# Nanobody mutations against a TerB family tellurite resistance protein

The target was a bacterial TerB family tellurite resistance protein: MFLNKLSNNEKNAFLELAHYIARSDNDFSDKQKAIIQTYCLEMQINNIDFNQSSFEIKSVLENFKTENSQKIILLELMALVYSDNILHDKERDVLNQIIEIFNFNPALLNVYSEWTKSILAITAQGQALLEL

The starting nanobody, numbered sequentially along the chain like the target, was: QVQLVESGGGLVQAGGSLRLSCGASGTISRIPLLGWYRQASGKQRELVASIFADDTLSYADSVKGRFTISRDNAKNTVYLQMNSLKPEDTAVYYCKATTFPNYVEFDYWGQGTQVTVSS

Predicted starting complex, target first:
Amino acid sequence: MFLNKLSNNEKNAFLELAHYIARSDNDFSDKQKAIIQTYCLEMQINNIDFNQSSFEIKSVLENFKTENSQKIILLELMALVYSDNILHDKERDVLNQIIEIFNFNPALLNVYSEWTKSILAITAQGQALLEL
Amino acid sequence: QVQLVESGGGLVQAGGSLRLSCGASGTISRIPLLGWYRQASGKQRELVASIFADDTLSYADSVKGRFTISRDNAKNTVYLQMNSLKPEDTAVYYCKATTFPNYVEFDYWGQGTQVTVSS
Repeated sequence: MFLNKLSNNEKNAFLELAHYIARSDNDFSDKQKAIIQTYCLEMQINNIDFNQSSFEIKSVLENFKTENSQKIILLELMALVYSDNILHDKERDVLNQIIEIFNFNPALLNVYSEWTKSILAITAQGQALLEL
Repeated sequence: QVQLVESGGGLVQAGGSLRLSCGASGTISRIPLLGWYRQASGKQRELVASIFADDTLSYADSVKGRFTISRDNAKNTVYLQMNSLKPEDTAVYYCKATTFPNYVEFDYWGQGTQVTVSS
């Protein structure tokens, strides 16, 4: 939704972060792979061969220099983790770690979670109306 | 909205080959996930093969080494090359496109094409 507002360096960093969170439960589903392909299409960048052993979350998050960029990636990751309508424990842990690193108010996570649930519900409803 | 039309099904003897085609109304290079599914009589529809926007491929174990999924972005067409066909491959074959507007999964299906493998 908002990924086209990121710089090229931020887009590459976001793609690494998306791979990391999607793999946090050791079950990188075809649905999550396809959502990551959707990110690549939106950002107009190539997908990557993610290397978990070289990933360091603190270093990757340093690429997001502005509060606006930090909020964009948090909101977009929220949509990824809610794509199966369940926030898994390891995904929640990664989101909490990001919140702590950026020094955000924890209440912001609840606001973004509720917005994400609403946009998913309205989008699904809109599709159902087209099919009547 | 994506419309899909399968072709290339028919009757073939065991050990034979068929090539299925799936024509799309949209630009398939912009579709994150394309695939072939099949449904044998009295069974659940199952994934046969999939191709992602970055050309990553996935195959069901039952067809690995015998079937090949591919696409031609210029023709907006997805293919399934089926070799060394077995009677167990008898099914209706469906093309599927999956998109994620606002990360909500939307699936588009073709009408299907019958493949019958005689022993």

All structures and binding changes here were predicted, not measured.

## Trial 1

The call for aspartate 54 to asparagine with phenylalanine 100 to leucine was that predicted binding fell sharply. In CDR2, Asp54 had hydrogen-bonded to the target's Gln37 and Asn47, whereas asparagine only rested against Gln37. In CDR3, leucine kept the target's Ala34 and Ile35 but lost Lys31. The missing hydrogen bonds were a likely cost, though neither mutation was tested alone.

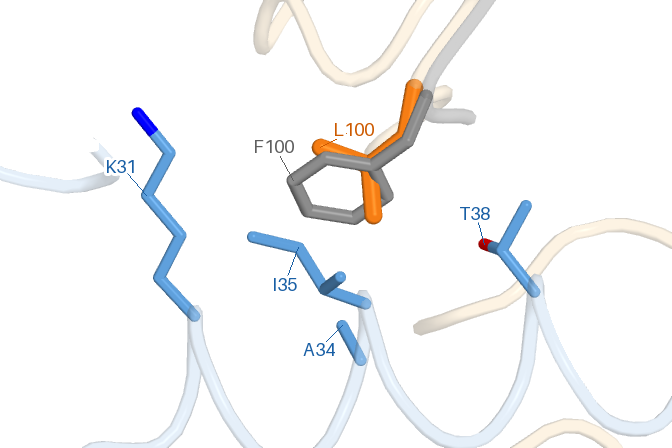
Phenylalanine 100 to leucine, old side chain gray and new orange, with target Lys31, Ala34, Ile35 and Thr38 in blue. Each close-up shows one of several predicted models, with close polar atoms joined by dashes; some don't hold up in repeat predictions, and the text doesn't count them.

## Trial 2

After alanine 53 to arginine and asparagine 102 to glycine, the modelled interface was plausibly less stable. Arg53 in CDR2 met the same target residues as alanine, Gln37 and Leu41. Glycine, having no side chain, gave up Asn102's packing against target Met1, Ile119 and Thr123 and its hydrogen bond to Thr123, probably the greater loss.

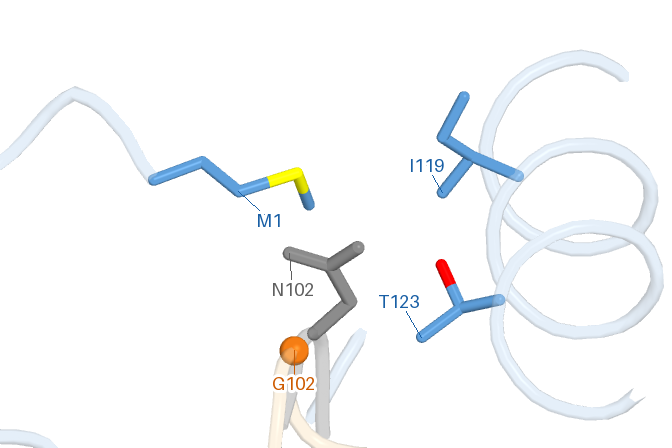
Asparagine 102 to glycine, with target Met1, Ile119 and Thr123.

## Trial 3

For the phenylalanine 100 to isoleucine variant, predicted affinity improved, and it became the template. Isoleucine lost the target's Lys31 but kept Ala34 and Ile35. Nearby, the binder's Tyr103 traded a hydrogen bond to the target's Met1 backbone for bonds to Tyr39 and the Glu76 backbone. A compact, branched hydrophobe may have let CDR3 settle better against the helices.

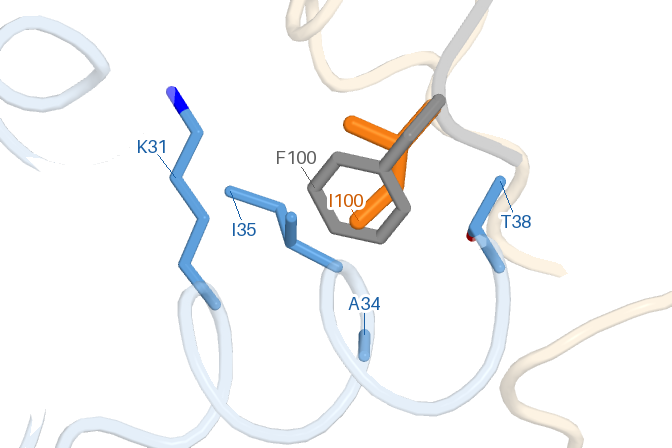
Phenylalanine 100 to isoleucine, with target Lys31, Ala34, Ile35 and Thr38.

## Trial 4

Introduced together, alanine 53 to arginine, isoleucine 100 to phenylalanine and proline 101 to phenylalanine had little effect on predicted binding. Arg53 added contact with the target's Gln37, Phe100 regained Lys31, and Phe101 leaned on Thr123, which proline had only grazed. These gains may have offset undoing the isoleucine. The template stayed.

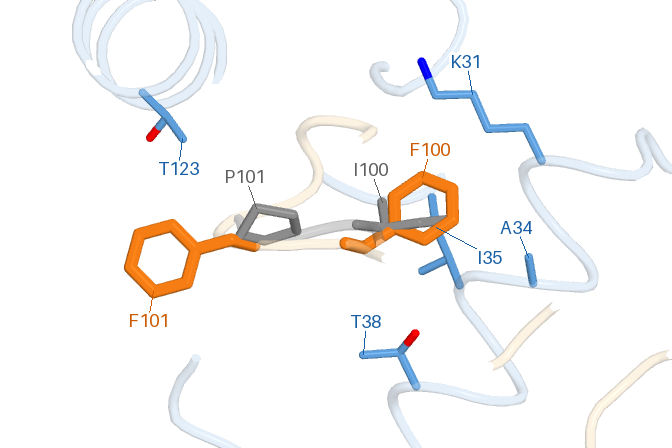
Isoleucine 100 and proline 101 each to phenylalanine, with target Lys31, Ala34, Ile35 and Thr123.

## Trial 5

The threonine 99 to arginine variant showed much poorer predicted binding. Thr99 in CDR3 had made no lasting target contact, and the variant could not be placed reliably on the target. The contacts offered no explanation, though a long, charged side chain might have disturbed the loop.

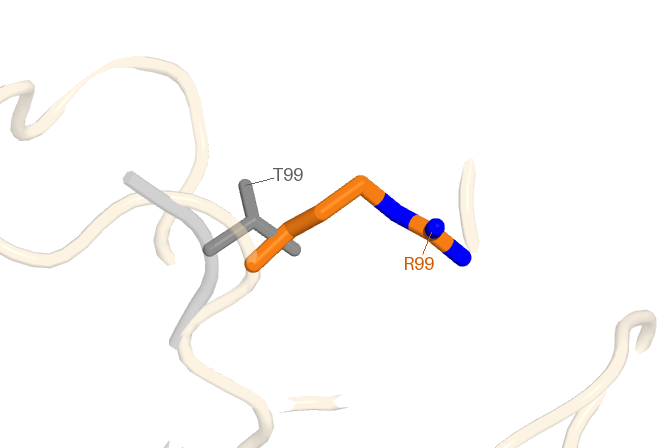
Threonine 99 to arginine, with the variant overlaid on the template's pose.

## Trial 6

For leucine 33 to isoleucine, in CDR1, the predicted call was weaker binding. Isoleucine sat against the target's Ala34, which leucine had merely brushed, so the contacts did not account for the decline.

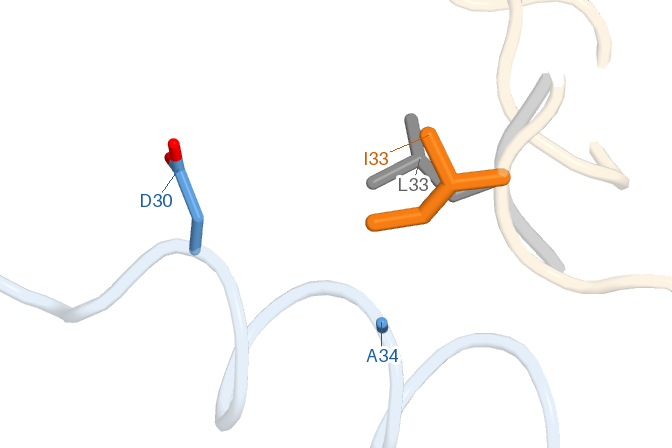
Leucine 33 to isoleucine, with target Asp30 and Ala34.

## Trial 7

With phenylalanine 52 to valine and phenylalanine 106 to glutamate, the predicted interface looked less stable. Phe52 in CDR2 had covered target Lys33, Ala34 and Gln37. Valine reached only Asp30 and Lys33, and the binder's Asp54 lost its hydrogen bonds to Gln37. In CDR3, Glu106 hardly reached the target's Gln127, where the ring had covered both it and Thr123. Losing either ring could have mattered.

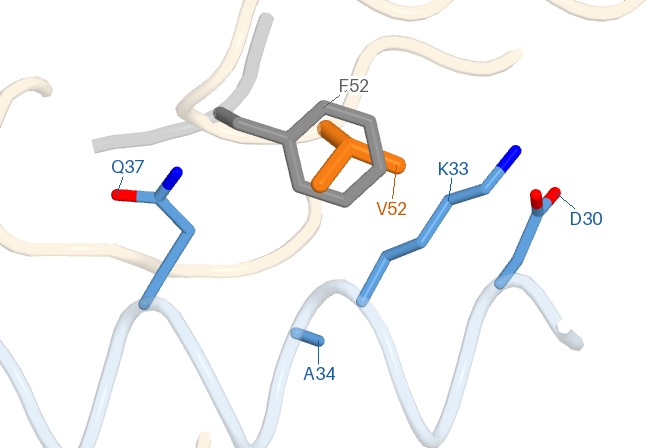
Phenylalanine 52 to valine, with target Asp30, Lys33, Ala34 and Gln37.

## Trial 8

For serine 29 to tryptophan, tyrosine 103 to tryptophan and glutamate 105 to lysine combined, computed affinity declined. Position 29 in CDR1 still only skimmed the target's Leu41. Trp103 reached target Trp115 and Ile119 and bonded to Tyr39, but lacked tyrosine's hydrogen bonds to Glu76. Lys105 lay against the target's Lys31, pairing like charges. Either CDR3 change could have hurt.

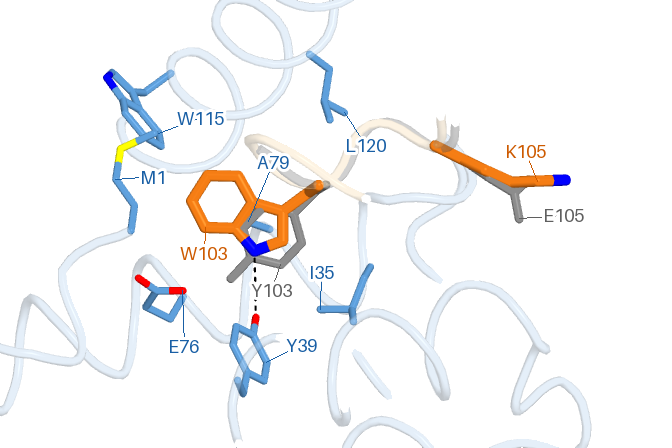
Tyrosine 103 to tryptophan and glutamate 105 to lysine, with target residues including Tyr39, Glu76 and Trp115.

## Trial 9

Introducing tyrosine 103 to arginine and phenylalanine 106 to asparagine impaired predicted binding. Arg103 formed salt bridges with target Glu42 and Glu76 but lost Met1, Ile35 and Leu80, while Asn106 kept Gln127 and lost Thr123. Charge pairing apparently did not repay the lost packing.

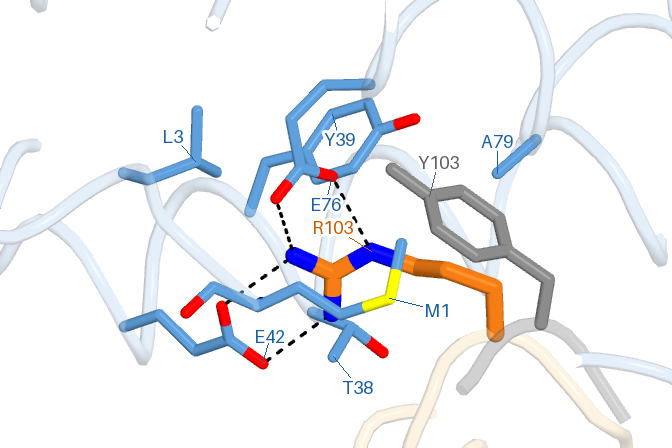
Tyrosine 103 to arginine, with target residues including Tyr39, Glu42 and Glu76.

## Trial 10

The variant with arginine 30 to phenylalanine and valine 104 to lysine showed poorer predicted binding and docked differently. Position 30 in CDR1 lost its faint contact with the target's Leu41. Val104 had nestled against target Leu120, Thr123 and Ala124, whereas lysine only grazed Lys31 and Asp84. That largely nonpolar patch probably suited a charge poorly.

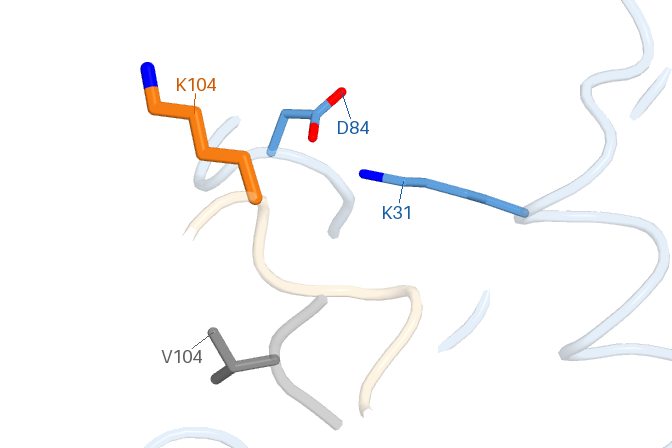
Valine 104 to lysine, with the old binder overlaid on the new pose, beside target Lys31 and Asp84.

## Trial 11

The call for leucine 33 to arginine with proline 101 to phenylalanine was that predicted binding rose, making this the template. Arg33 replaced a marginal contact with the target's Ala34 with a salt bridge to Asp30, and Phe101 rested on Thr123. The binder's Ile100 also gained target Thr38, and its Tyr103 backbone bonded to Lys31. The salt bridge was an appealing explanation, but was not isolated.

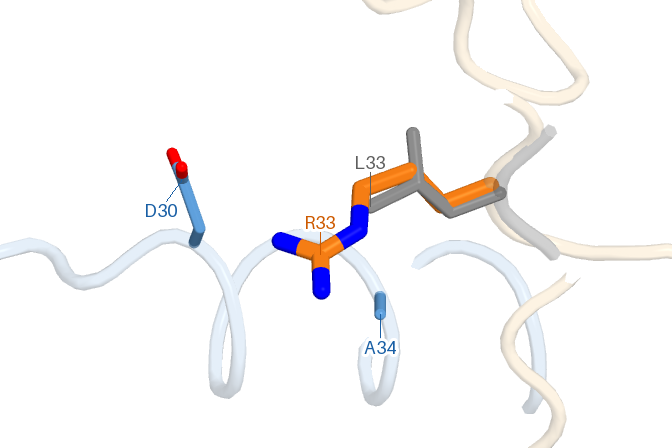
Leucine 33 to arginine, with target Asp30 and Ala34.

## Trial 12

After proline 32 to tyrosine, aspartate 54 to tyrosine and phenylalanine 101 to tryptophan, the modelled interface appeared far less stable. Tyr32 in CDR1 and Trp101 kept their predecessors' target partners, Ala34 and Thr123 respectively. Tyr54 made no lasting contact, forfeiting the hydrogen bonds to target Gln37 and Asn47. As in trial 1, this suggested a need for aspartate.

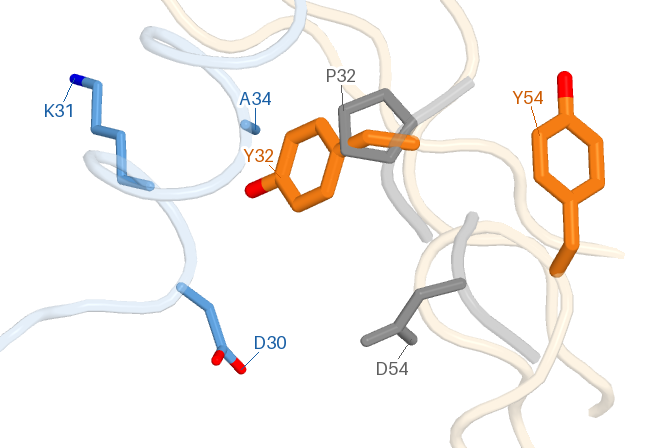
Proline 32 and aspartate 54 each to tyrosine, with the old binder overlaid on the new pose, beside target Asp30, Lys31 and Ala34.

## Trial 13

For arginine 33 to lysine, phenylalanine 52 to histidine and alanine 53 to tyrosine together, predicted affinity declined steeply. Lys33 on the binder kept the salt bridge to target Asp30, and Tyr53 still met Gln37. His52, however, lost Gln37 and scarcely touched the target's Lys33, while the binder's Asp54 also let go of Gln37. The CDR2 changes seemed the likelier cause.

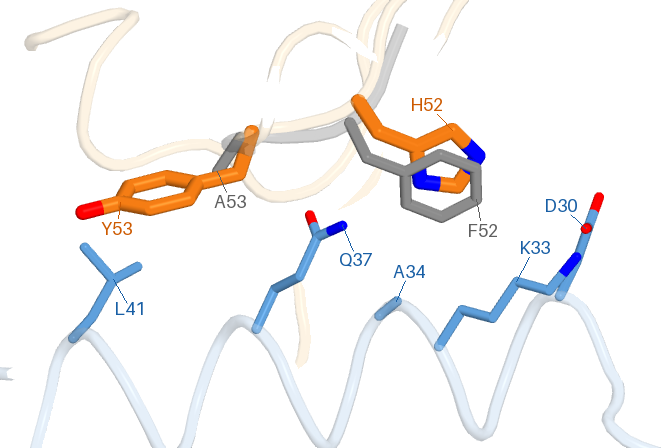
Phenylalanine 52 to histidine and alanine 53 to tyrosine, with target Asp30, Lys33, Gln37 and Leu41.

## Trial 14

In this binder, alanine 53 to isoleucine with isoleucine 100 to threonine severely impaired predicted binding. Ile53 gained target Leu41 and a backbone hydrogen bond to Gln37. Thr100 only brushed target Ile35 and Thr38, where isoleucine had fitted against both and Ala34. Threonine is branched too, but smaller and polar, so lost hydrophobic packing was the likely cost.

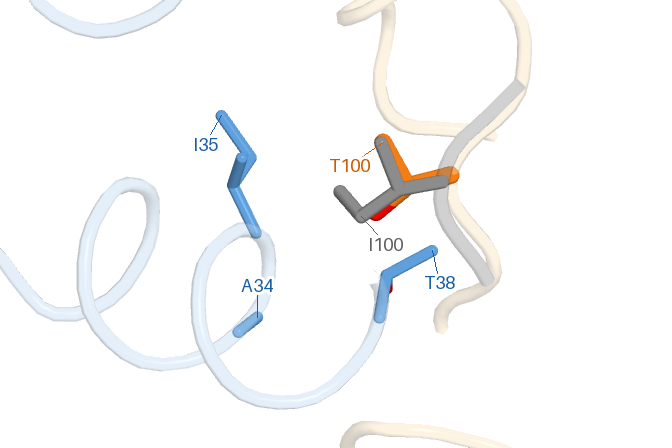
Isoleucine 100 to threonine, with target Ala34, Ile35 and Thr38.

## Trial 15

The variant with phenylalanine 52 to tyrosine, phenylalanine 101 to isoleucine and aspartate 107 to asparagine showed better predicted binding and became the template. Tyr52 kept the ring against target Lys33 and Gln37 and added a hydrogen bond to Asp30. Ile101 loosened the contact with target Thr123, and position 107 in CDR3 remained without a steady partner. The added hydroxyl was the most visible gain, though credit could not be divided.

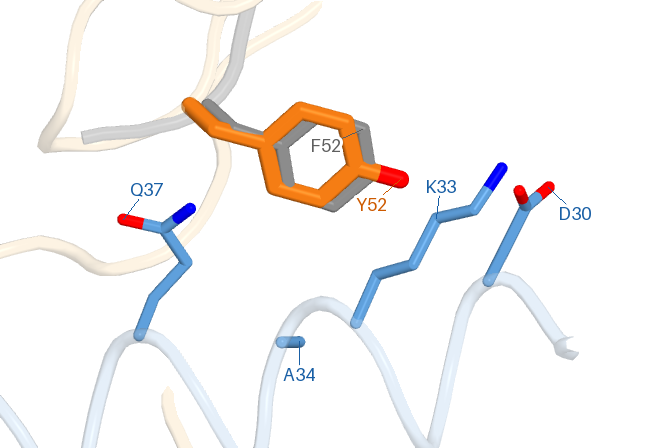
Phenylalanine 52 to tyrosine, with target Asp30, Lys33, Ala34 and Gln37.

## Trial 16

For serine 29 to arginine, the call was that predicted binding stayed about flat, so the template remained. Both side chains only skimmed the target's Leu41, suggesting a peripheral position.

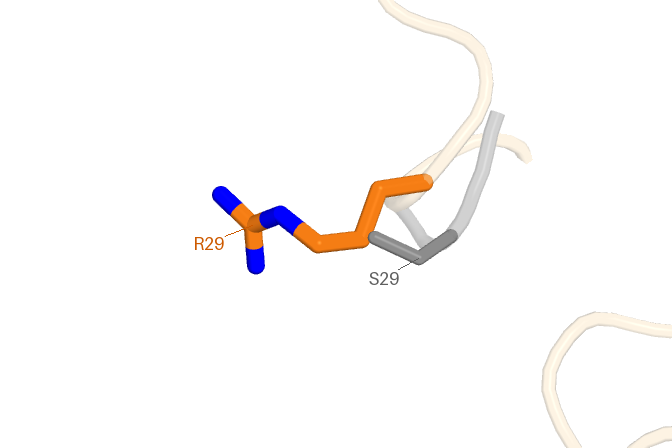
Serine 29 to arginine, with no target residue near enough to draw.

## Trial 17

After tyrosine 52 to isoleucine, the predicted interface was plausibly much less stable. Isoleucine touched target Asp30 and Lys33 but lost the Asp30 hydrogen bond and the Gln37 contact. The binder's Asp54 lost its bonds to Gln37 too, as in the valine and histidine variants. A six-membered ring at 52 therefore seemed to help hold CDR2 in place.

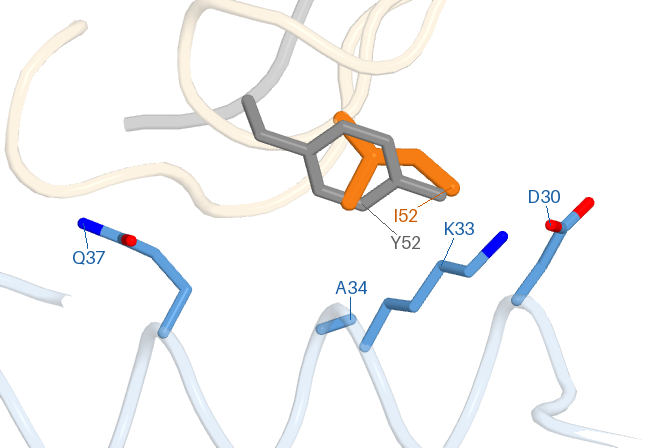
Tyrosine 52 to isoleucine, with target Asp30, Lys33, Ala34 and Gln37.

## Trial 18

For proline 32 to histidine, tyrosine 103 to asparagine and valine 104 to glycine, computed affinity dropped heavily. His32 exchanged target Ala34 and Leu41 for Thr38. Asn103 still bonded to target Tyr39 but lost Met1, Glu76 and Leu80, and Gly104 only grazed Leu120. The binder's Asp54 also lost hydrogen bonds. Shrinking neighboring CDR3 side chains probably left their site underfilled.

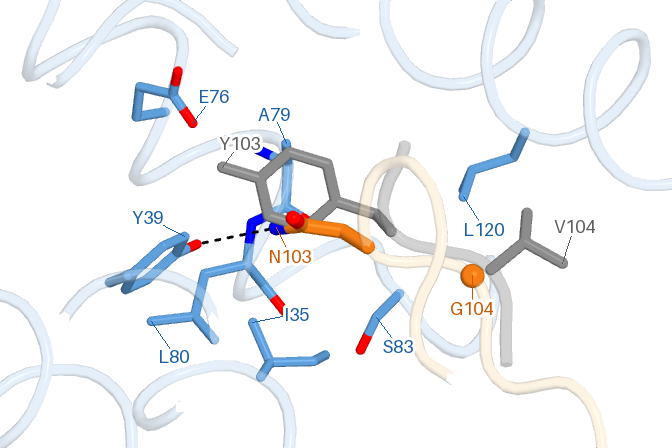
Tyrosine 103 to asparagine and valine 104 to glycine, with target residues including Tyr39, Glu76, Leu80 and Leu120.

## What the predictions favored

The best design came from trial 15 and was predicted to bind far better than the start, with a confidently modelled interface. It carried Arg33, Tyr52, Ile100, Ile101 and Asn107 as its mutations.

Its sequence was: QVQLVESGGGLVQAGGSLRLSCGASGTISRIPRLGWYRQASGKQRELVASIYADDTLSYADSVKGRFTISRDNAKNTVYLQMNSLKPEDTAVYYCKATTIINYVEFNYWGQGTQVTVSS

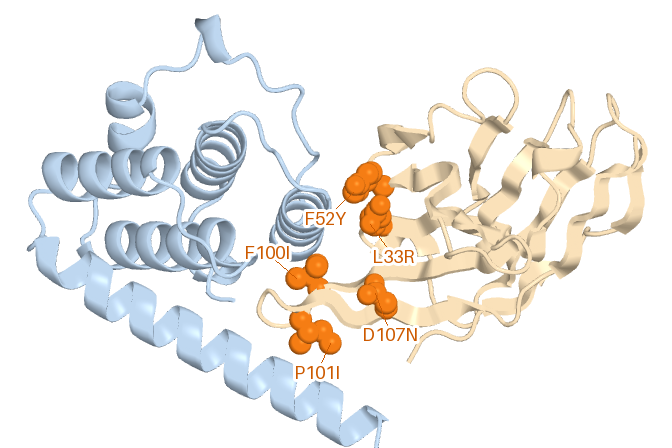
The final complex, with the target pale blue, the binder pale orange and the mutated side chains as orange spheres.

Along the target helix bearing Asp30 and Gln37, the predictions favored a positive charge at binder position 33 and tyrosine at 52, both engaging Asp30. They also favored aspartate at 54, bonding to Gln37 and Asn47, and isoleucine at 100, against Ala34, Ile35 and Thr38.

Elsewhere in CDR3, they favored keeping Asn102 bonded to target Thr123, Val104 against Leu120, and Phe106 over Thr123 and Gln127. Binder position 103 appeared to want tyrosine, with its ring among target Met1, Ile35, Ala79 and Leu80 and hydrogen bonds to Tyr39 and Glu76. Most of these preferences were inferred from combined mutations.

Single mutations argued against isoleucine at binder positions 33 and 52 and arginine at 99. Less directly, the predictions disfavored replacing Asp54 or Tyr103, glycine at 102 or 104, a polar residue at 100, and a charge at 104.